User: What is the target?

Reply: It is a GGDEF domain-containing protein from Bilophila wadsworthia, possibly just one domain of it. The site spans arginine-rich helices and neighbouring strands and loops.

User: The binder is an antibody Fv, and these are the sequences.

Target: MTDLQRDTLTRRLRLAHRDLKRRAEHDGLTGLLTRNALVRRLKPVLAGERAFFLGIMDIDDFRGINDTFGHSAGDVVLRRMGAVLQEQLGDADMASRIGGDEFVFAMPGIVGKESAESLLPRICAASFTHEDVPCPISVSIGFAAFPNDGAAFEVLHKEAGKALYHAKRQGKRQCAFYGELPEPCPRALNGMIV

Starting design: VH: QVHLVQSGAEVKKPGASVKVSCKASGYSFLDYYMHWVRQAPGQRLEWMGWIVLVDGNTRYSQKFQDRVTITRDTSASTAYMELSSLRSEDTAVYYCALSDLNPAINQFGIWGQGTMVTVSS VL: DIVMTQSPDSLAVSLGERATINCKSSQNLYSLQHEGNSLAWYQQKPGQPPKLLFYWADIQASGVPDRFSGSGSGTDFTLTISSLQAEDVAVYYCHQSSQGLHTFGGGTKVEIK

Predicted structure:
């Protein structure tokens, strides 16, 4: 085996290994990160000083979509949601499908609450077609702010989940922020008595 | 294997419109973006826009957004590109091309054969 | 808008010699999501549609000969033909696909010297 042949084979093995790693770290249906890949990529971001929002998104009535139109329609919806997230998020942002119809994303590239809120109408502009009839997609989103709401992924994830639950209870198709949720103990907010 | 077959060459006068079709066969039509890309003689490739075949949402290049309309007919597995208010500089070959909704899969690996549109007075 | 600049506009290379094509983007193309650059390379021969050579900057498309290689990161990218063959005479284009938008470079014509 010549030196040129060995170099070519080594390059092929390196590229094949990277392709296998990429397939292992991405959700096969949506192309988004797996949960573990997202957490690994977030570690250096959480060690830094750049503030960002962690979002958890859930497709409203996804079970109903599957029950009415079948699981293949549900898969089309999931693929479309993955694509929409990648279209809306910048190069510094990351998204993961963590289960069924649940998505997690981190947005270091999106500055401010208003920019995070604007994601909802852009995502809800997506739809799918069943038997030539467009069917709109509806999502709910919960946000938690790094570092103000916590410094660890597991903390931020739990808090964004609480915000998501609140958004769903308030009628779905909306977002909520953990730092703005009502609390059981009174806290002074614009004239409230502690 | 997915194949894209485009409609035939067109000759148009300035101010007219042209509508080019791109028919897909061999795979699920709904799993893709359909892109339209043109190339004037001796010039670079220019991306015009895409359509999400599953839901019909479009995005257009800023250069073309006032004159281009991309549509699809899912029952015919066909996408269309219509360019209005034609000028002589719109003389080009117009290509359709697919990209997967899953970006980890091969991008722009499938192109139509191209459709020559000539705009002359 | 992201501007893609290719250099040279044309180059002539002797058979069996190395051809090097450069592409520069006006913005960083590296995606943290994919741990890769949103850049592709195409070969186009007269009267034919473009043929995909590389995506994610350095992942080889199916059926592309091993003498082709893609490299680079961020804003600077290179397509290399290690030993030019007669069938490699073509125009080569780079292409960025960041955030759902698409821009092609101006092309590089490769000829036999």
């Amino acid at each position: 085996m010549t030196d040129l042949q060995r170099d070519t084979l080594t390059r092929r093995l390196r590229l094949a290994h990277r392709d296998l790693k990429r397939r292992a770290e991405h959700d096969g249906l949506t192309g988004l990160l797996t949960r573990n890949a997202l957490v690994r990529r977030l570690k250096p971001v959480l060690a830094g000083e750049r503030a960002f929002f962690l979002g958890i998104m859930d497709i409203d009535d996804f079970r109903g979509i599957n029950d009415t139109f079948g699981h293949s329609a549900g898969d089309v919806v999931l693929r479309r949601m993955g694509a929409v997230l990648q279209e809306q998020l910048g190069d510094a942002d990351m998204a993961s499908r963590i289960g069924g119809d649940e998505f997690v994303f981190a947005m270091p590239g999106i500055v401010g609450k208003e920019s995070a809120e604007s994601l909802l109408p852009r995502i809800c502009a997506a739809s799918f077609t069943h038997e030539d009839v467009p069917c709109p997609i509806s999502v709910s989103i919960g946000f938690a702010a790094f570092p103000n709401d916590g410094a660890a992924f597991e903390v931020l994830h739990k808090e964004a989940g609480k915000a998501l639950y609140h958004a769903k209870r308030q009628g779905k198709r909306q977002c909520a922020f953990y730092g703005e949720l009502p609390e059981p103990c009174p806290r002074a907010l614009n004239g409230m008595i502690v | 294997q997915v194949h894209l077959v485009q409609s035939g060459a067109e000759v148009k006068k300035p101010g007219a419109s042209v509508k080019v079709s791109c028919k897909a066969s061999g795979y699920s039509f709904l799993d893709y973006y359909m892109h339209w890309v043109r190339q004037a003689p001796g010039q670079r490739l220019e991306w015009m826009g895409w359509i999400v075949l599953v839901d019909g949402n479009t995005r257009y290049s800023q250069k073309f957004q006032d004159r281009v309309t991309i549509t699809r007919d899912t029952s015919a597995s066909t996408a269309y590109m219509e360019l209005s208010s034609l000028r002589s500089e719109d003389t080009a070959v117009y290509y359709c091309a697919l990209s997967d909704l899953n970006p980890a899969i091969n991008q722009f690996g499938i192109w139509g054969q191209g459709t020559m549109v000539t705009v002359s007075s | 808008d992201i501007v893609m600049t290719q250099s040279p506009d044309s180059l002539a290379v002797s058979l069996g010699e190395r051809a090097t094509i450069n592409c520069k983007s006006s913005q960083n193309l590296y995606s943290l999501q994919h741990e890769g650059n949103s850049l592709a390379w195409y070969q186009q021969k007269p009267g034919q549609p473009p043929k995909l050579l590389f995506y994610w900057a350095d992942i080889q498309a199916s059926g592309v000969p091993d003498r082709f290689s893609g490299s680079g990161s961020g804003t600077d990218f290179t397509l290399t033909i290690s030993s030019l063959q007669a069938e490699d005479v073509a125009v080569y284009y780079c292409h960025q696909s960041s955030q759902g938008l698409h821009t092609f470079g101006g092309g590089t014509k490769v000829e036999i010297k």

How should I read the results?

Reply: All structures and binding effects here are computed, not measured. Numbering runs sequentially along each chain, not by an antibody scheme. Binder residues are marked heavy-chain or light-chain; unmarked residues belong to the target.

User: What does heavy-chain V54G/N57Y do?

Reply: In CDR-H2, heavy-chain Val54 rests against Arg80 and hydrogen-bonds through its backbone to Thr129, while heavy-chain Asn57 only grazes the target. Predicted binding is essentially unchanged, so the start remains the working design. The glycine makes no steady contact, but the tyrosine reaches Arg80 and hydrogen-bonds to Glu87. Gains and losses may cancel.

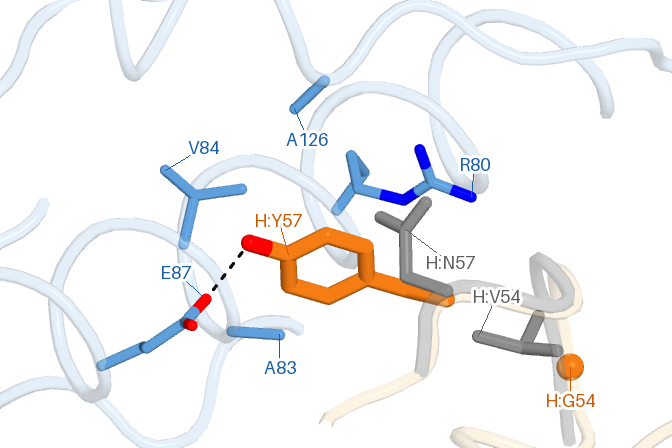
Heavy-chain V54G/N57Y near Arg80 and Glu87, with old side chains gray, new ones orange and target residues blue. In every panel, a dashed line is a polar contact in that particular model; a bond that most other predictions lack is treated as absent in the text.

User: What about light-chain D58W?

Reply: This CDR-L2 aspartate forms a salt bridge with Arg18. Computed binding goes up, and the mutation enters the working design. Tryptophan lies against Arg14, Leu15 and Arg18, plausibly because its broad ring can cover both leucine and the hydrocarbon stems of arginines.

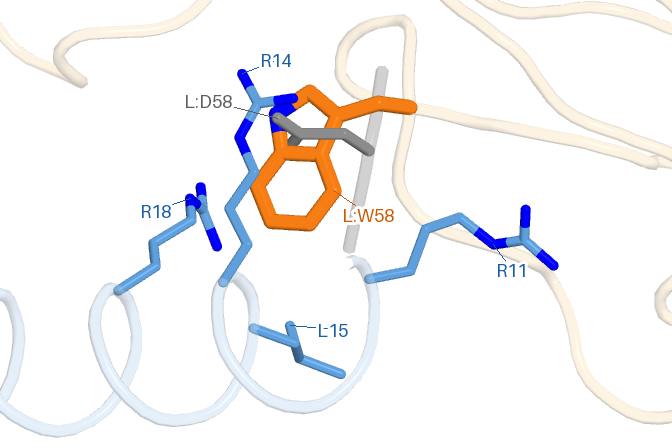
Light-chain D58W beside Arg14, Leu15 and Arg18.

User: And light-chain N28R?

Reply: The asparagine, in CDR-L1, just brushes Asp91. Predicted binding holds level, and the mutation is dropped. Arginine also only brushes Asp91, forming no salt bridge despite the opposite charge.

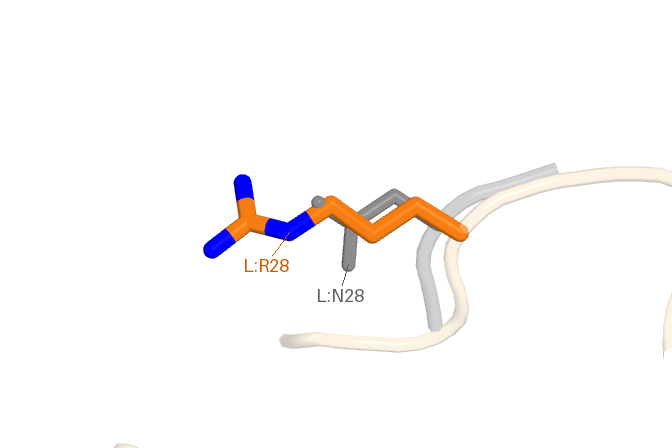
Light-chain N28R, with no target residue close enough to draw.

User: How does light-chain S31H fare?

Reply: This serine also has only a glancing contact with Asp91. No real change is expected, so serine stays. Histidine skims Gly90 and Asp91, apparently too lightly to matter.

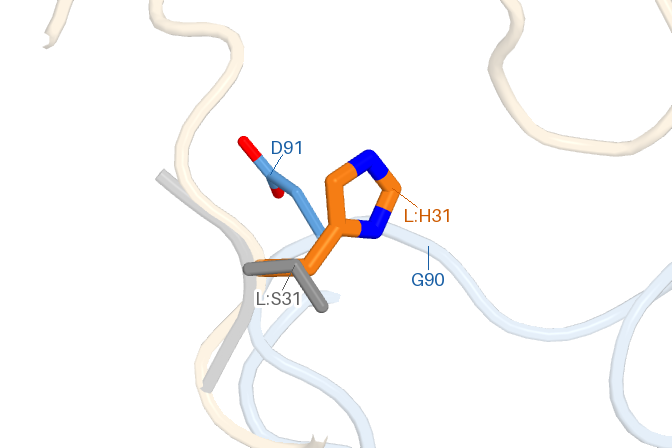
Light-chain S31H near Gly90 and Asp91.

User: What happens with light-chain E35R?

Reply: The CDR-L1 glutamate forms salt bridges with Lys21 and Arg41, though it also sits near the like-charged Glu25. Predicted binding is sharply reduced, and the mutation is rejected. The variant cannot be placed reliably on the target, so its contacts are unknown. Repulsion from the positive patch is a likely cause.

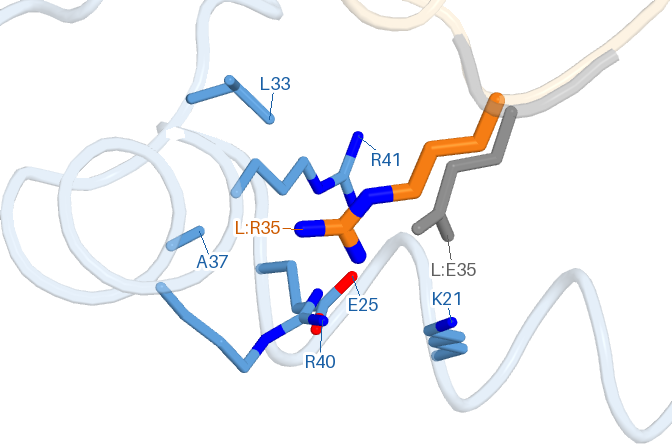
Light-chain E35R laid onto the earlier pose, near Lys21, Glu25, Arg40 and Arg41.

User: What does the next round, light-chain G100Q, give?

Reply: The CDR-L3 glycine hardly reaches Glu87. Predicted binding is improved, and the working design takes the glutamine. It settles against Glu87, probably filling space that glycine leaves empty. Elsewhere, light-chain Trp56 gains contact with Arg18, and heavy-chain Thr74 hydrogen-bonds to Asp132.

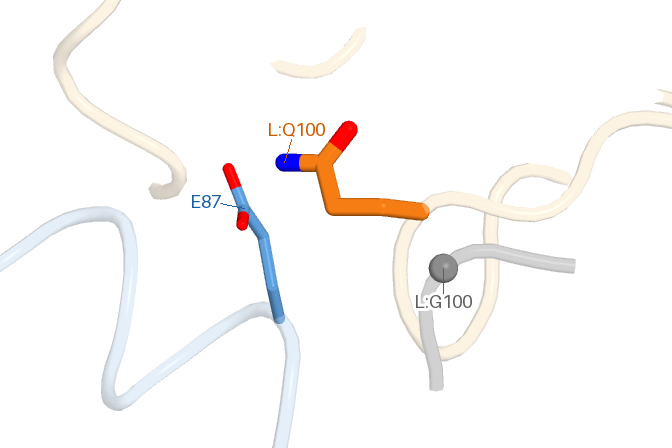
Light-chain G100Q next to Glu87.

User: And heavy-chain D55S/L101Y?

Reply: Heavy-chain Asp55 makes a salt bridge with Arg80 and a hydrogen bond to the Ser127 backbone; heavy-chain Leu101, in CDR-H3, sits against Ala83. The pair is expected to hurt and is discarded. Serine keeps only a hydrogen bond to Arg80, while tyrosine contacts Arg80 and Ala83. The lost salt bridge may matter, but this round cannot separate the two mutations.

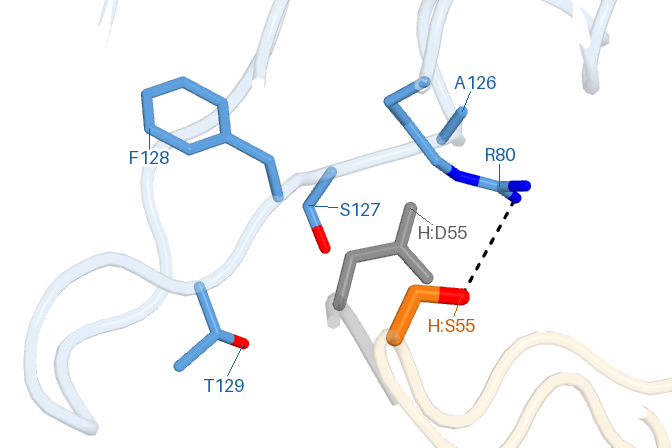
Heavy-chain D55S near Arg80 and Ser127.

User: What if light-chain W58D restores the aspartate?

Reply: The tryptophan covers Arg14, Leu15 and Arg18. Computed binding stays about the same, and tryptophan is retained. Aspartate recovers the Arg18 salt bridge, and backbone hydrogen bonds appear elsewhere. Tryptophan's earlier advantage is therefore uncertain, or depends on the surrounding design.

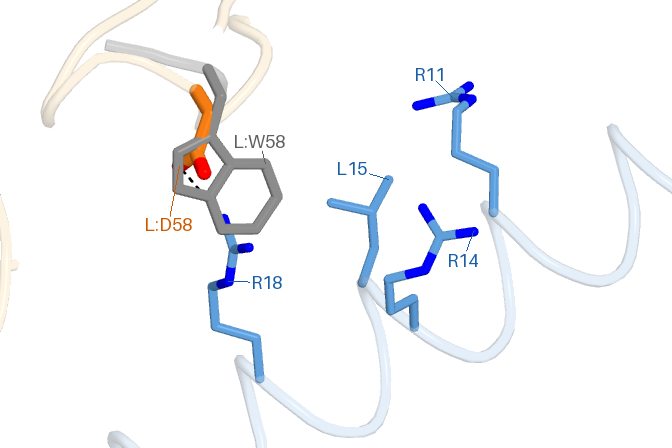
Light-chain W58D beside Arg14, Leu15 and Arg18.

User: What about light-chain H34S?

Reply: This CDR-L1 histidine hydrogen-bonds to Gln86. Computed binding goes down, so histidine stays. Serine offers only a backbone hydrogen bond to Arg22 and is probably too short to reach Gln86.

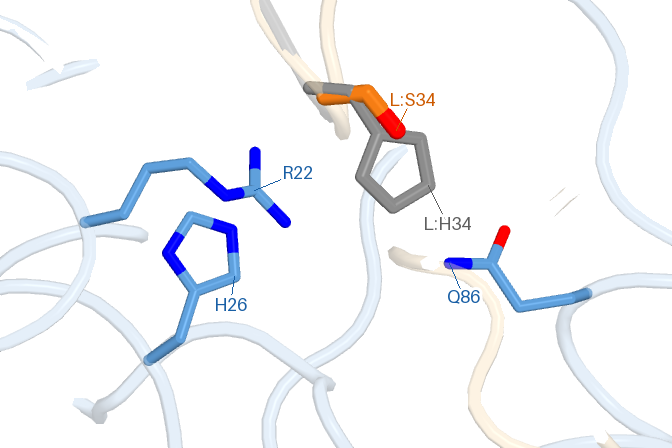
Light-chain H34S among Arg22, His26 and Gln86.

User: How does heavy-chain L101V compare?

Reply: The leucine rests on Ala83. The variant is inferior by the score and is set aside. Valine scarcely reaches Ala83, and CDR-H2 loses contacts with Arg80 and Thr129, suggesting that leucine's fit helps seat the neighbouring loop.

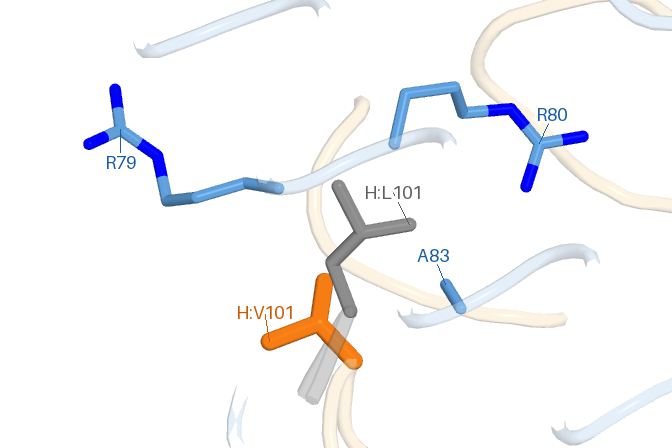
Heavy-chain L101V near Arg79, Arg80 and Ala83.

User: And light-chain Y30H?

Reply: The CDR-L1 tyrosine lies at the fringe, grazing Asp91. Predicted binding is unchanged, and the working design stands. Histidine makes the same faint contact, so the choice of ring seems unimportant.

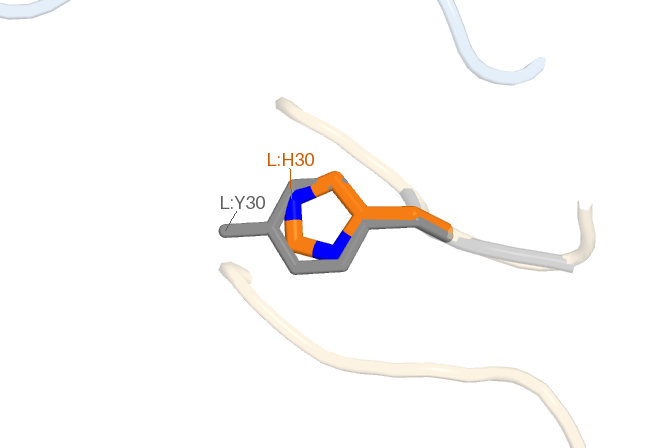
Light-chain Y30H, with no target residue close enough to draw.

User: What does heavy-chain D55E do?

Reply: The aspartate lies against Arg80 and Ser127, with a salt bridge to one and a hydrogen bond to the other's backbone. Predicted binding is reduced, so aspartate remains. Glutamate preserves both bonds but fits less closely against Ser127, while heavy-chain Val54 loses Arg80 and heavy-chain Asn57 loses its hydrogen bond to the Ala125 backbone. The extra methylene probably displaces the loop.

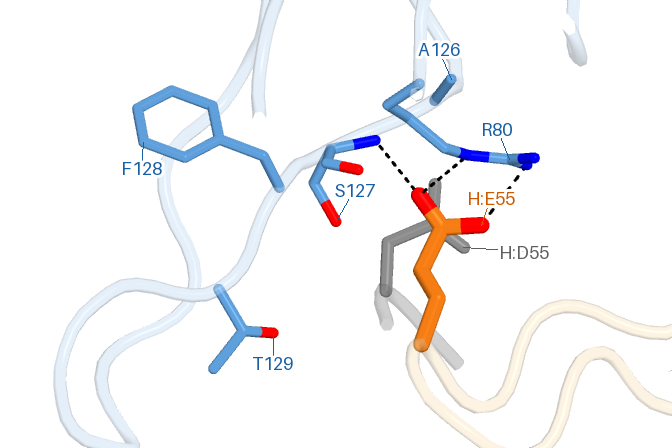
Heavy-chain D55E near Arg80 and Ser127.

User: What about heavy-chain A104L/I105E?

Reply: In CDR-H3, the alanine grazes Arg22 and the isoleucine has no steady contact. The pair is expected to help, and both join the working design. Leucine leans on His26 and glutamate forms a salt bridge with Arg23. Light-chain Glu35 gains Arg40, although light-chain His34 loses its Gln86 bond. Both new side chains suit their partners, but their separate contributions are unknown.

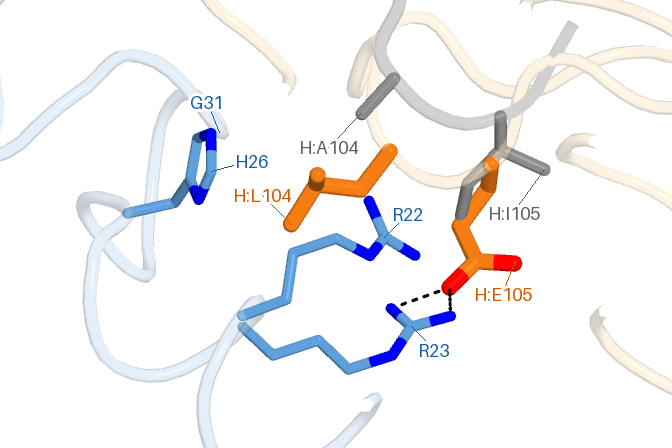
Heavy-chain A104L/I105E near Arg22, Arg23 and His26.

User: How does light-chain Y30L turn out?

Reply: The tyrosine still only skims Asp91. Computed binding barely moves, and the mutation is left out. Leucine has no steady contact. Light-chain His34 gains hydrogen bonds to His26 and Gln86 as light-chain Leu32 loses Asp91 and Ala92, perhaps an even trade.

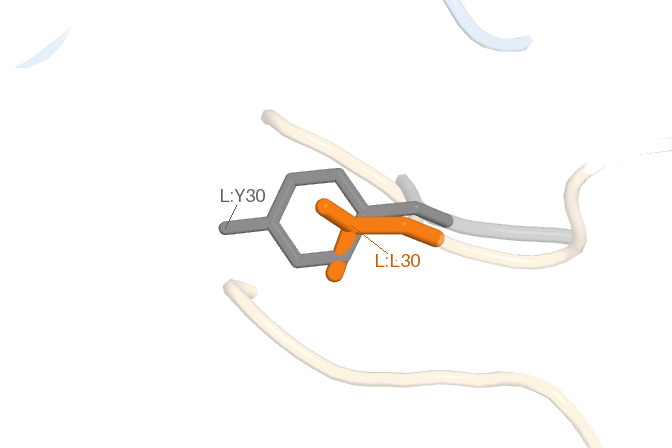
Light-chain Y30L, with no target residue close enough to draw.

User: And light-chain E35Q/W58D?

Reply: The glutamate pairs with Arg40 and Arg41, and the tryptophan now covers Leu15, Arg18 and Asp19. Predicted binding is about equal, so neither mutation is adopted. Glutamine hydrogen-bonds to Arg41, and aspartate pairs with Arg18. A negative charge thus seems dispensable at light-chain position 35, at least in this combination, perhaps because glutamine also relieves repulsion from Glu25.

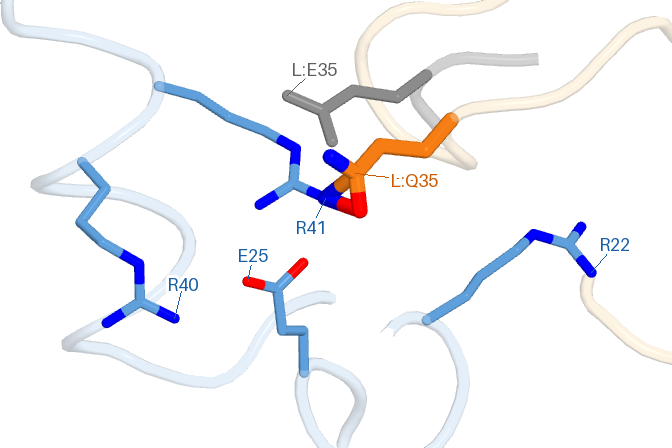
Light-chain E35Q near Glu25, Arg40 and Arg41.

User: What happens with heavy-chain V54F?

Reply: The valine nestles against Arg80 and Phe128, its backbone bonded to Thr129. Computed binding goes down steeply, and valine is kept. Phenylalanine contacts Val76 and Phe128, but the loop's hydrogen bonds to Ala125, Ser127 and Thr129 vanish, as does the heavy-chain Leu101 contact with Ala83. Since glycine is tolerated in the earlier pair, excess bulk is the likely problem.

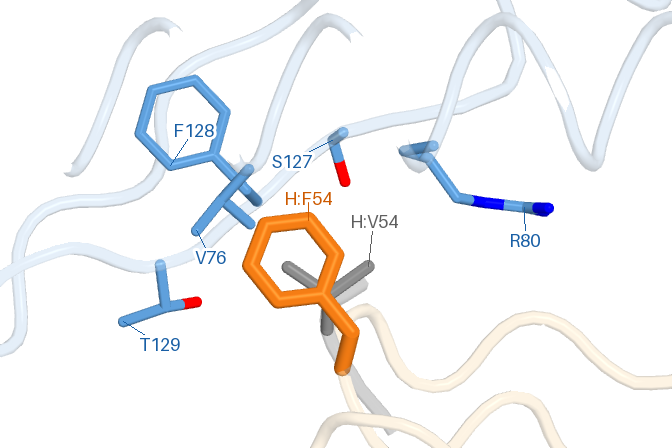
Heavy-chain V54F among Val76, Arg80, Phe128 and Thr129.

User: And heavy-chain V52K with light-chain L29N?

Reply: The CDR-H2 valine sits against Arg80, while the CDR-L1 leucine brushes Asp91. Predicted binding is greatly reduced, and neither is carried forward. Lysine forms a salt bridge with Glu87 but brings positive charge close to Arg80, and heavy-chain Tyr33 and Trp50 lose their packing against Glu87. Asparagine still just brushes Asp91. Lysine is the likelier cause, though it is not tested alone.

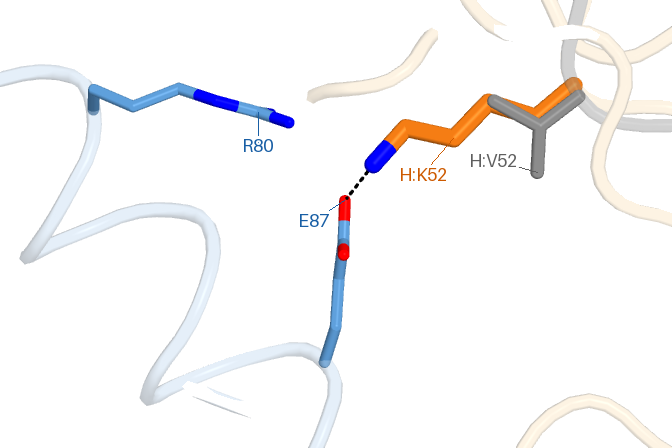
Heavy-chain V52K near Arg80 and Glu87, with the old binder laid onto the new pose.

User: Which design is best overall?

Reply: The one carrying heavy-chain A104L/I105E and light-chain D58W/G100Q. Its predicted binding is far better than the start's, and its interface is modelled with confidence.

Final design: VH: QVHLVQSGAEVKKPGASVKVSCKASGYSFLDYYMHWVRQAPGQRLEWMGWIVLVDGNTRYSQKFQDRVTITRDTSASTAYMELSSLRSEDTAVYYCALSDLNPLENQFGIWGQGTMVTVSS VL: DIVMTQSPDSLAVSLGERATINCKSSQNLYSLQHEGNSLAWYQQKPGQPPKLLFYWAWIQASGVPDRFSGSGSGTDFTLTISSLQAEDVAVYYCHQSSQQLHTFGGGTKVEIK

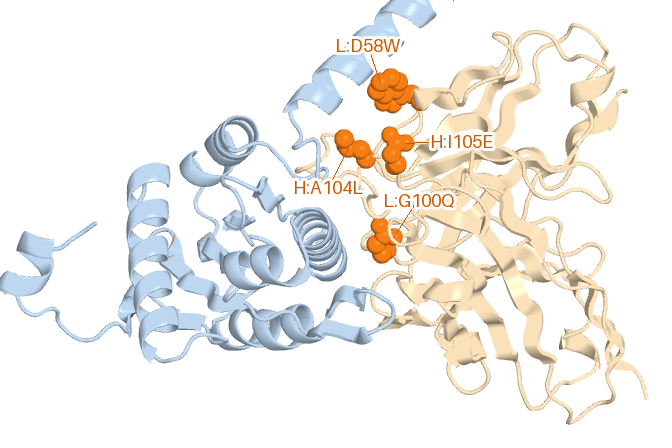
The final complex, with the target pale blue, the binder pale orange and changed side chains as orange spheres.

User: What does this target want from a binder?

Reply: The predictions favor a close-fitting CDR-H2 at Arg80 and the Ser127 to Thr129 strand, with compact valines at heavy-chain 52 and 54 and a short acid at heavy-chain 55. In CDR-H3, they favor leucine at heavy-chain 101 against Ala83, and leucine with glutamate at heavy-chain 104 and 105, facing His26 and Arg23.

They also favor glutamine at light-chain 100 against Glu87, histidine over serine at light-chain 34, and an acidic or perhaps neutral polar side chain at light-chain 35, beside Arg41. Light-chain 58 can meet Arg18 with either tryptophan or aspartate. The single mutations at light-chain 28, 30 and 31 make little predicted difference.

The changes to avoid are a large ring at heavy-chain 54, a longer acid at heavy-chain 55, a shorter side chain at heavy-chain 101, and positive charge facing the target's arginines, at light-chain 35 and probably heavy-chain 52.